# Redesigning a minibinder for a DUF3887 domain-containing protein

The target is a DUF3887 domain-containing protein from *Bryocella elongata*, possibly one domain of it.

Target sequence: MRSHSSRWASACLLPLLFATSAVRAQASHSQSQAQTQTAPVPVAAPSKDDLPANVLAGMDALRSDGPDDAVKFWVKGSVLESSKDALTQANNLRDIQGTFGRFQYFDLIRLQDLSSRVRVAYMVMNYERGPLFARFVLYHATPGWVPVSFQFDTDDTKILPLSQQ

Starting binder: DDDDDEFTEKDEFLYRQFRDLLRAAEDSGVEGVDDIAYYEAFQTVRRAFRRKGLSREEALDLLRRMFEALRRGDEDELEALEEEAA

Modelled complex:
């Protein structure tokens, strides 16, 4: 009942609009496989403007107010609003602040579409004395993209995609 | 050097004003306070502050007017303010 089931909901949602475009796009896509790898791929770093505003608001709050205020922005409007997991993450951020000092700014490493409605943002959060790696799972709900999960770790192998590759 | 100052003293000033205004809106008992919309207004003013060289007072005045438009649901005024900030 997990992530793979949600793909069928996407496919059913927009059959008419994609039917005509998909036919022509499929023909073009199959003919240009080798060239697509050289032309359109990941030329530039992803833009922070592509992130939901509540993610950005939480980062500003983390810098200026603290972890509790940051988590409040990140969970706003999502099922996470009363989650024990959110409280755990706020405690983790408090521990990081005690060890690494103040949060300063983040870098967006990758913004990866897993499906038409699921997107993952990978980040480095730069503190005074060290980096914290972060992963936000975003879902395209009715009002827009909202976080449905977020995780932090100083160990990049626990956060960043294994393939990196 | 400008890269090192991504969050300047001016940004911190405006951010604190944004948070104070947001808290005041929440404390006034206004239902349906959309804090994300208020944050987006803050970001609009922040960009204008950087690009147009507004004084702190001019930036704060613009922020207050956007918040008032949001509070009243005055979409025409909000659009005009966004054009002013552009």
């Amino acid at each position: 009942m997990r992530s793979h089931s949600s793909r069928w909901a996407s496919a059913c949602l927009l059959p008419l609009l994609f039917a005509t475009s998909a036919v022509r796009a499929q023909a073009s896509h199959s003919q240009s496989q080798a060239q697509t790898q050289t032309a359109p791929v990941p030329v530039a770093a992803p833009s922070k403007d592509d992130l939901p505003a509540n993610v950005l608001a939480g980062m500003d709050a983390l810098r200026s107010d603290g972890p509790d205020d940051a988590v409040k922005f990140w969970v706003k409007g999502s099922v996470l609003e009363s989650s024990k997991d959110a409280l755990t993450q706020a405690n983790n951020l408090r521990d990081i602040q005690g060890t690494f000092g103040r949060f300063q700014y983040f870098d967006l490493i990758r913004l990866q579409d897993l499906s038409s409605r699921v997107r993952v943002a990978y980040m480095v959060m730069n503190y005074e004395r060290g980096p914290l790696f972060a992963r936000f799972v975003l879902y395209h709900a009715t009002p827009g993209w909202v976080p449905v999960s977020f995780q932090f770790d100083t160990d990049d192998t626990k956060i960043l995609p294994l393939s990196q590759q | 050097d400008d890269d090192d100052d991504e969050f300047t003293e001016k940004d911190e000033f405006l951010y604190r004003q944004f948070r104070d205004l947001l808290r005041a809106a929440e404390d006034s008992g206004v239902e349906g306070v959309d804090d994300i919309a208020y944050y987006e207004a803050f970001q609009t003013v922040r960009r204008a502050f950087r690009r147009k060289g507004l004084s702190r007072e001019e930036a704060l005045d613009l922020l207050r007017r956007m918040f008032e438009a949001l509070r009243r649901g005055d979409e025409d005024e909000l659009e005009a303010l966004e054009e002013e900030a552009a």

All structures and binding outcomes here are computed, not measured.

## p.Phe42Leu

When you put p.Phe42Leu into the binder, predicted affinity falls sharply. Phe42, in helix 2, only grazes target Asp60, yet with leucine the model cannot place the binder reliably. The ring may support the binder's own packing. The starting design remains the baseline.

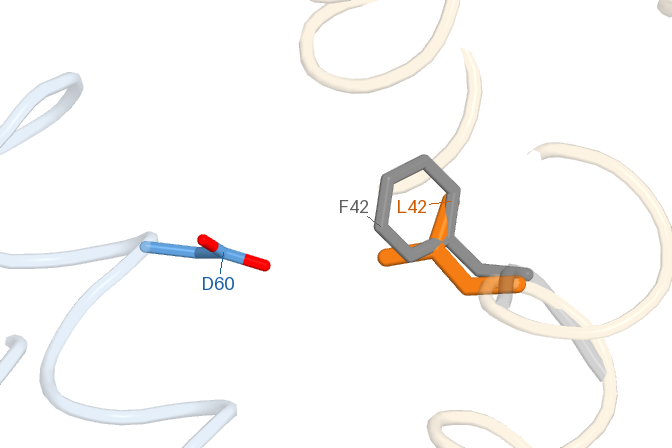
p.Phe42Leu overlaid on the earlier pose near target Asp60, with the old side chain gray, the new one orange and target residues blue. Throughout, dashed lines are the polar contacts of just the one model drawn; the discussion ignores those that don't recur across predictions.

## p.Asp35Asn, p.Tyr39Phe and p.Gln43Met

Together, p.Asp35Asn, p.Tyr39Phe and p.Gln43Met probably bind far more loosely than the baseline, and are dropped. In the baseline's helix 2, Asp35 rests against target Lys76 and Gln43 brushes Asp60. Binder Tyr39 lies against target Leu56, Ala57 and Asp60, hydrogen-bonding to Asp60 and the Leu56 backbone. The variant has no dependable pose. Tyrosine's missing hydroxyl is a plausible cause, though not an isolated one.

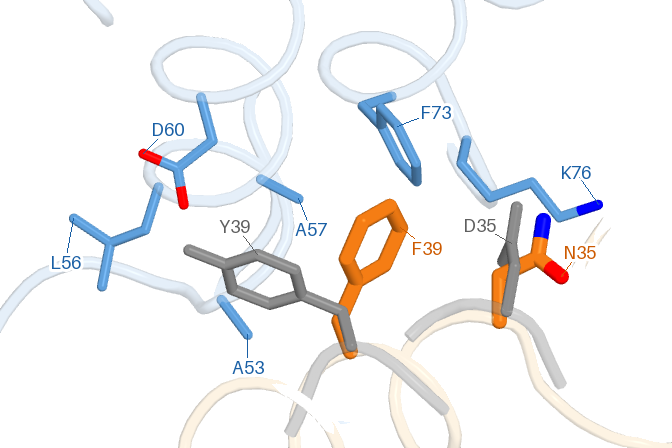
p.Tyr39Phe and p.Asp35Asn overlaid on the earlier pose near target Leu56, Asp60 and Lys76.

## p.Tyr39Arg

With p.Tyr39Arg, modelled binding deteriorates badly, so tyrosine stays. Arginine could in principle pair with target Asp60, but no convincing pose emerges. Taken with the phenylalanine variant, this suggests the site needs both a ring and a hydroxyl.

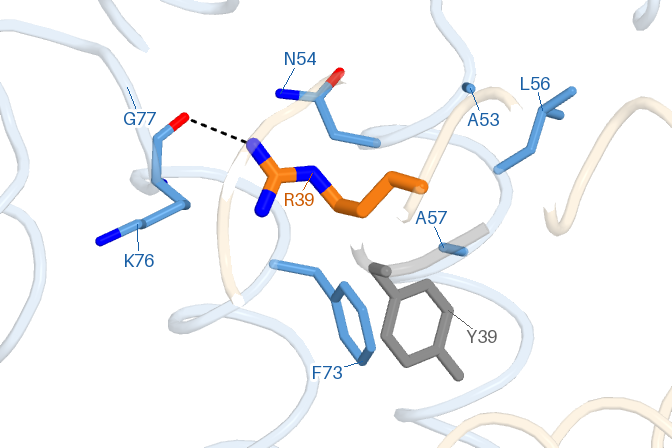
p.Tyr39Arg near target Asn54, Leu56 and Ala57.

## p.Phe7Trp

Variant p.Phe7Trp has higher predicted affinity and becomes the baseline. In the binder's N-terminal loop, Phe7 lies against target Arg63; tryptophan covers Asp60 too, and its broader ring probably buries more of that helix. Binder Arg46 loses its salt bridge to Asp60, while binder Asp5 gains one to target Lys48 and approaches the similarly charged Asp107.

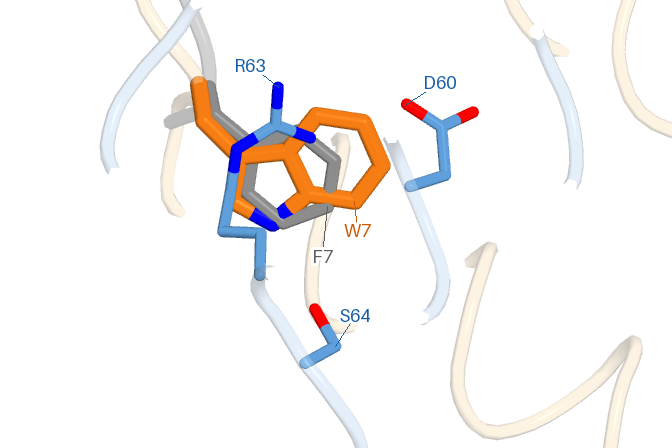
p.Phe7Trp beside target Asp60, Arg63 and Ser64.

## p.Asp5Gly, p.Glu12Lys and p.Ile36Val

Put in p.Asp5Gly, p.Glu12Lys and p.Ile36Val, and expected affinity falls, so none is kept. Gly5 gives up the bridge to target Lys48, though binder Asp4 takes it over. Lys12, in helix 1, loses glutamate's hydrogen bond to target Ser64, while Val36 still touches target Asn54. No single change can be blamed.

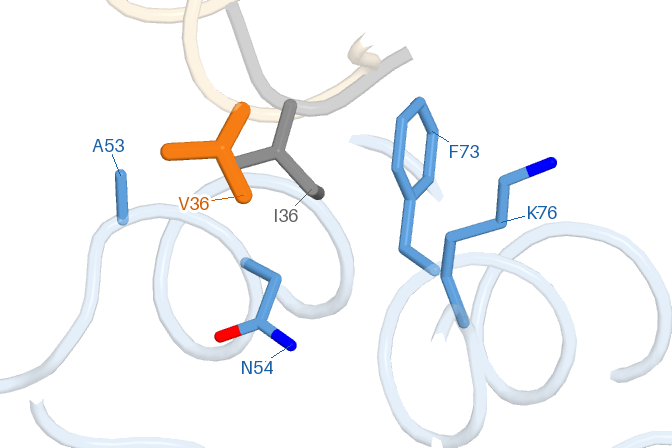
p.Ile36Val near target Ala53, Asn54 and Lys76.

## p.Ile36Leu

The p.Ile36Leu variant is probably indistinguishable from the baseline in binding. Leucine keeps the contact with target Asn54 and adds Ala53, with no evident benefit. Either aliphatic shape seems to fit, and isoleucine stays.

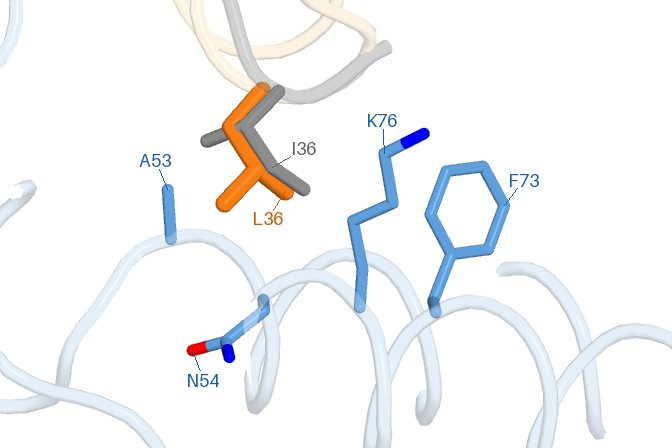
p.Ile36Leu beside target Ala53 and Asn54.

## p.Asp1Ser and p.Asp35Pro

With p.Asp1Ser and p.Asp35Pro, computed binding improves, and both join the baseline. Binder position 1 makes no lasting contact either way. Pro35 trades aspartate's salt bridge with target Lys76 for packing, and binder Ile36 now meets that lysine too. Proline often suits the start of a helix and may steady helix 2, although its effect is not separated from the serine's.

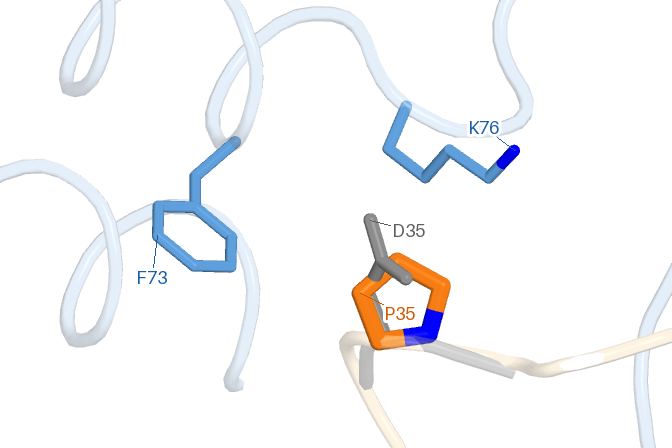
p.Asp35Pro near target Phe73 and Lys76, with the old binder overlaid on the new pose.

## p.Phe18Leu and p.Glu40Tyr

The variant with p.Phe18Leu and p.Glu40Tyr has far lower predicted affinity and is discarded. Leu18 loses a faint contact with target Phe73, while Tyr40 keeps target Ala53 and reaches Trp8. The binder shifts: its Arg19 leaves target Asp69 and Phe73, and its Ile36 leaves Lys76. New contacts, including binder Arg23 bridging to Asp69, apparently cannot compensate.

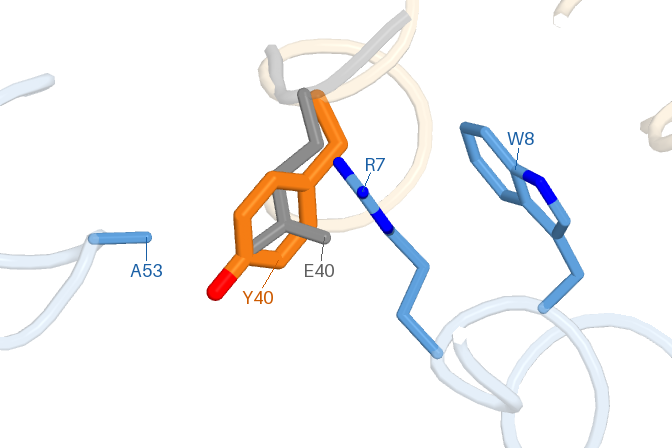
p.Glu40Tyr near target Arg7, Trp8 and Ala53, with the old binder overlaid on the new pose.

## p.Ser28Ala and p.Phe67Met

When you introduce p.Ser28Ala and p.Phe67Met, predicted affinity holds. These positions, in helices 1 and 3, stay off the target. The pose moves and binder Arg23 bridges to target Asp65, but the baseline stands.

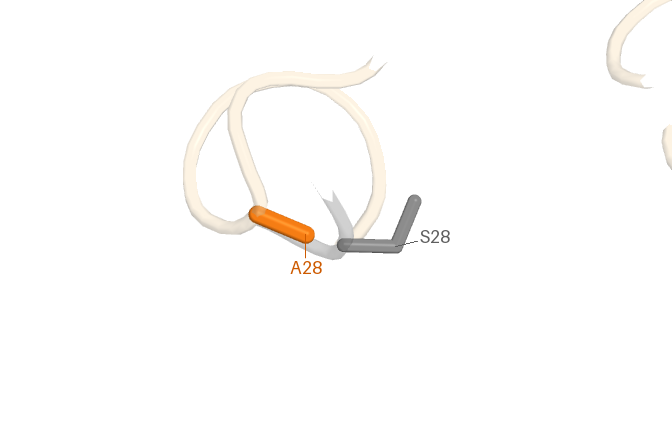
p.Ser28Ala, with no target residue close enough to draw.

## p.Asp27Arg and p.Glu68Gly

The pair p.Asp27Arg and p.Glu68Gly probably binds much like the baseline, and is not kept. Neither position, in helices 1 and 3, engages the target. Binder Phe18 settles against target Phe73 and binder Asp5 leaves Asp107, to little apparent effect.

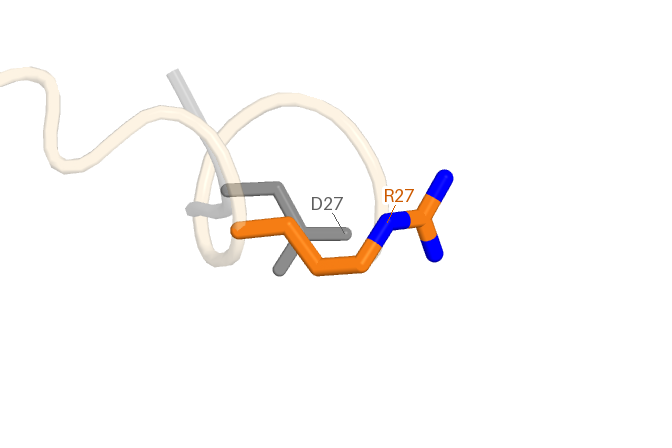
p.Asp27Arg, with the old binder overlaid on the new pose and no target residue nearby.

## p.Asp5Gly, p.Lys10Glu and p.Ser28Ala

With p.Asp5Gly, p.Lys10Glu and p.Ser28Ala, modelled binding holds steady, and the baseline is unchanged. Positions 10 and 28 make no stable contact. In a shifted pose, Gly5 just brushes target Tyr105, shedding both the Lys48 bridge and the repulsion from Asp107. Those may cancel; either way, binder Asp5 looks dispensable.

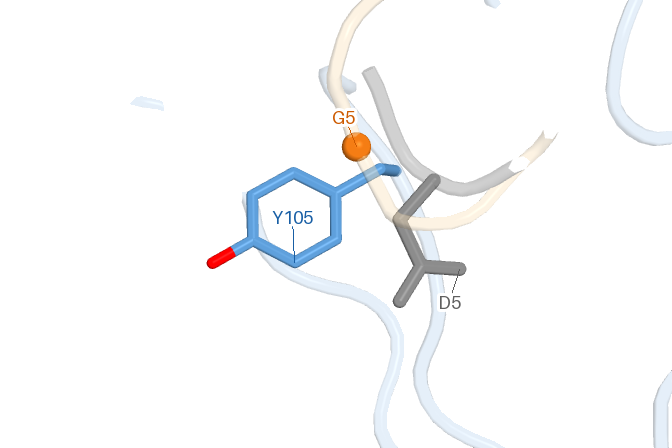
p.Asp5Gly near target Tyr105, with the old binder overlaid on the new pose.

## p.Tyr15Phe

Variant p.Tyr15Phe has far lower computed affinity, so tyrosine stays. In helix 1, Tyr15 lies across target Asp60, Ser64 and Asp65, hydrogen-bonding to Asp65. Phenylalanine still packs against Asp60 and Ser64 and adds Ala61, but loses Asp65; binder Ile36 also leaves target Lys76. Only a hydroxyl has been removed, so its hydrogen bond is probably an anchor.

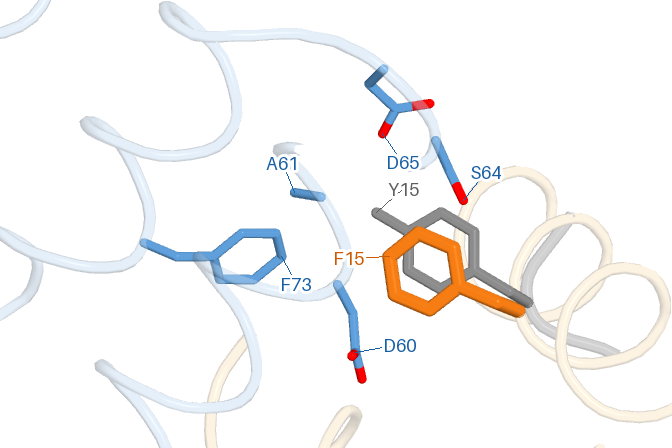
p.Tyr15Phe beside target Asp60, Ala61, Ser64 and Asp65.

## p.Asp5Asn and p.Phe42Arg

Put in p.Asp5Asn and p.Phe42Arg, and expected affinity falls steeply; both are dropped. Asn5 swaps the bridge to target Lys48 for packing on Tyr105, and Arg42 bridges to Asp60. But the binder moves, breaking its Arg19 bridge to target Asp69 and its Tyr39 bond to the Leu56 backbone. Since position 5 tolerated glycine and position 42 fared badly with leucine, losing Phe42 is the likelier cause.

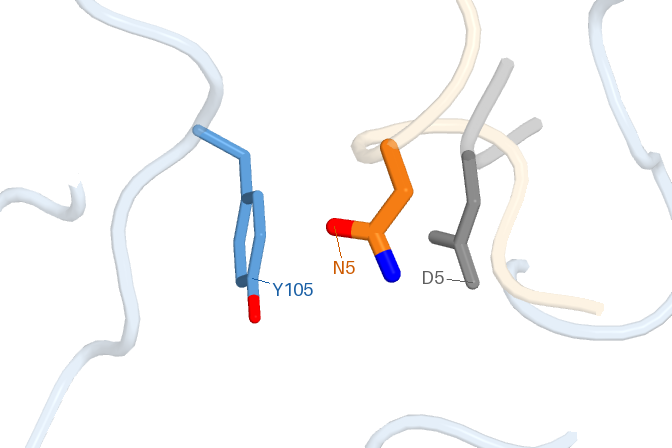
p.Asp5Asn near target Tyr105, with the old binder overlaid on the new pose.

## p.Pro35Tyr, p.Arg47Asn and p.Arg51Val

Combining p.Pro35Tyr, p.Arg47Asn and p.Arg51Val probably loosens binding greatly, and the baseline stays. Tyr35 touches target Phe73 as well as Lys76, but the pose shifts and binder Ile36 loses Lys76. Positions 47 and 51 make no steady contact. Tyrosine's bulk could be responsible, as could removing positive charge from an acidic binder.

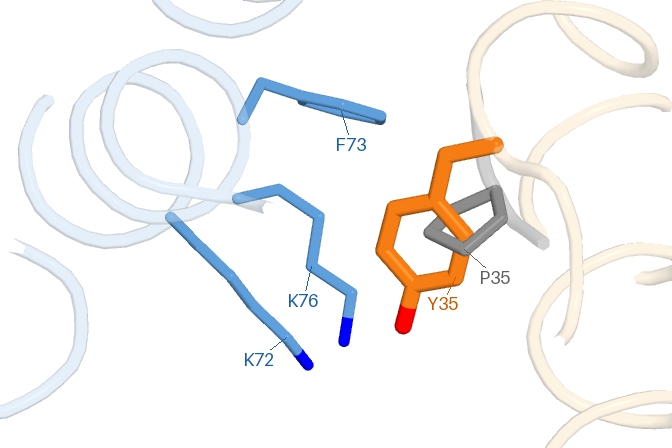
p.Pro35Tyr near target Lys72, Phe73 and Lys76.

## p.Asp34Arg

With p.Asp34Arg, predicted binding deteriorates severely, and the change is dropped. Neither side chain holds a target contact, yet the binder docks differently, so contacts offer no explanation. Aspartate just ahead of helix 2 may cap that helix.

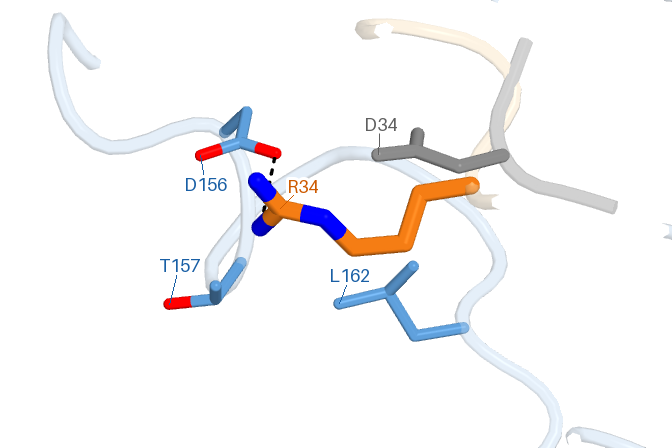
p.Asp34Arg near target Asp156, Thr157 and Leu162, with the old binder overlaid on the new pose.

## p.Glu12Gln

Variant p.Glu12Gln has similar modelled affinity to the baseline and is not adopted. The hydrogen bond to target Ser64 goes, but after a shift binder Leu22 meets target Phe73 and binder Gln43 bonds to Asp60. The Ser64 bond seems replaceable.

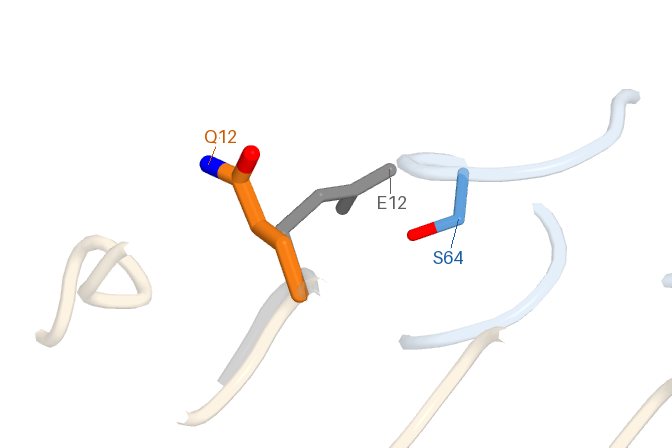
p.Glu12Gln near target Ser64.

## p.Ser28Ala, p.Thr44Ile and p.Glu77Arg

When you add p.Ser28Ala, p.Thr44Ile and p.Glu77Arg, predicted affinity rises, making this the baseline. Ala28 and Arg77 stay off the target. In helix 2, Thr44 had no steady partner, but Ile44 packs against target Trp8. The pose shifts, and binder Glu40, Met66 and Leu70 also gather around that ring. A greasier pocket for tryptophan is the natural explanation, though isoleucine is not tested alone.

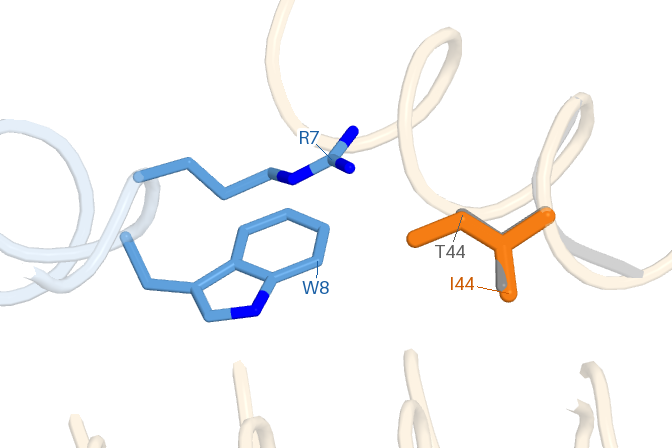
p.Thr44Ile near target Arg7 and Trp8, with the old binder overlaid on the new pose.

## p.Gly73Leu

The p.Gly73Leu variant probably binds about as well as the baseline. Leucine turns this binder loop's glancing contact with target Cys12 into real packing, perhaps too peripheral to matter. Glycine stays.

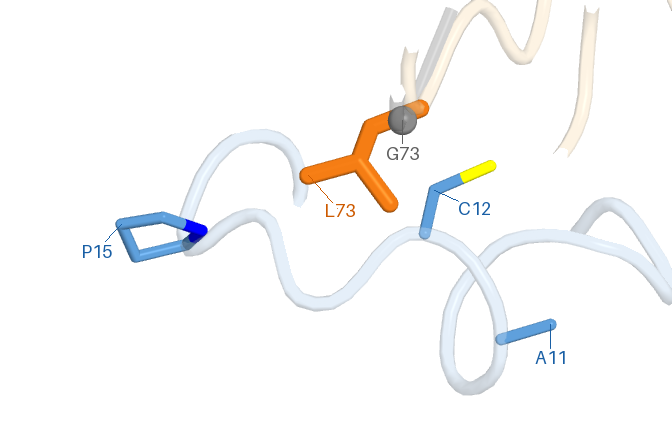
p.Gly73Leu beside target Ala11, Cys12 and Pro15.

## The final design

The best design carries p.Asp1Ser, p.Phe7Trp, p.Ser28Ala, p.Asp35Pro, p.Thr44Ile and p.Glu77Arg. It is predicted to bind far better than the start, with a confidently modelled interface.

Final binder: SDDDDEWTEKDEFLYRQFRDLLRAAEDAGVEGVDPIAYYEAFQIVRRAFRRKGLSREEALDLLRRMFEALRRGDEDRLEALEEEAA

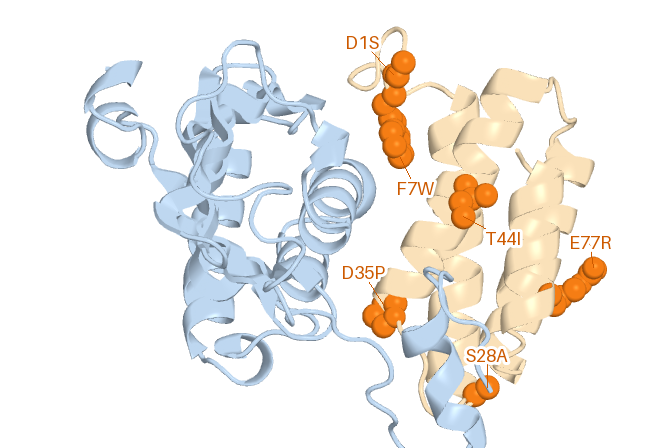
The final complex, with the target pale blue, the binder pale orange and side chains that differ from the start as orange spheres.

## What this target wants

Along the target's Ala53 to Asp65 stretch, the predictions favor aromatic side chains that can also hydrogen-bond: binder Tyr15 bonding to Asp65, Tyr39 bonding to Asp60, and the broad Trp7 over Asp60 and Arg63. Binder Arg16, Arg19 and Arg23 complement target Asp65, with Arg19 also reaching Asp69 and Phe73, though none was varied.

Near target Asn54 and Lys76, the favored design has compact Pro35 and aliphatic Ile36. Around target Trp8 it offers a hydrophobic pocket of Ile44, Met66, Leu70 and Leu78, while helix 4 glutamates meet target Ser6 and Arg7.

The predictions argue against stripping the tyrosine hydroxyls or replacing binder Phe42 or Asp34, despite how little those last two touch the target. Variants with tyrosine at binder position 35 or 40 also fare poorly, though other changes accompany it. Extra contacts are not favored when they come at the expense of the existing anchors.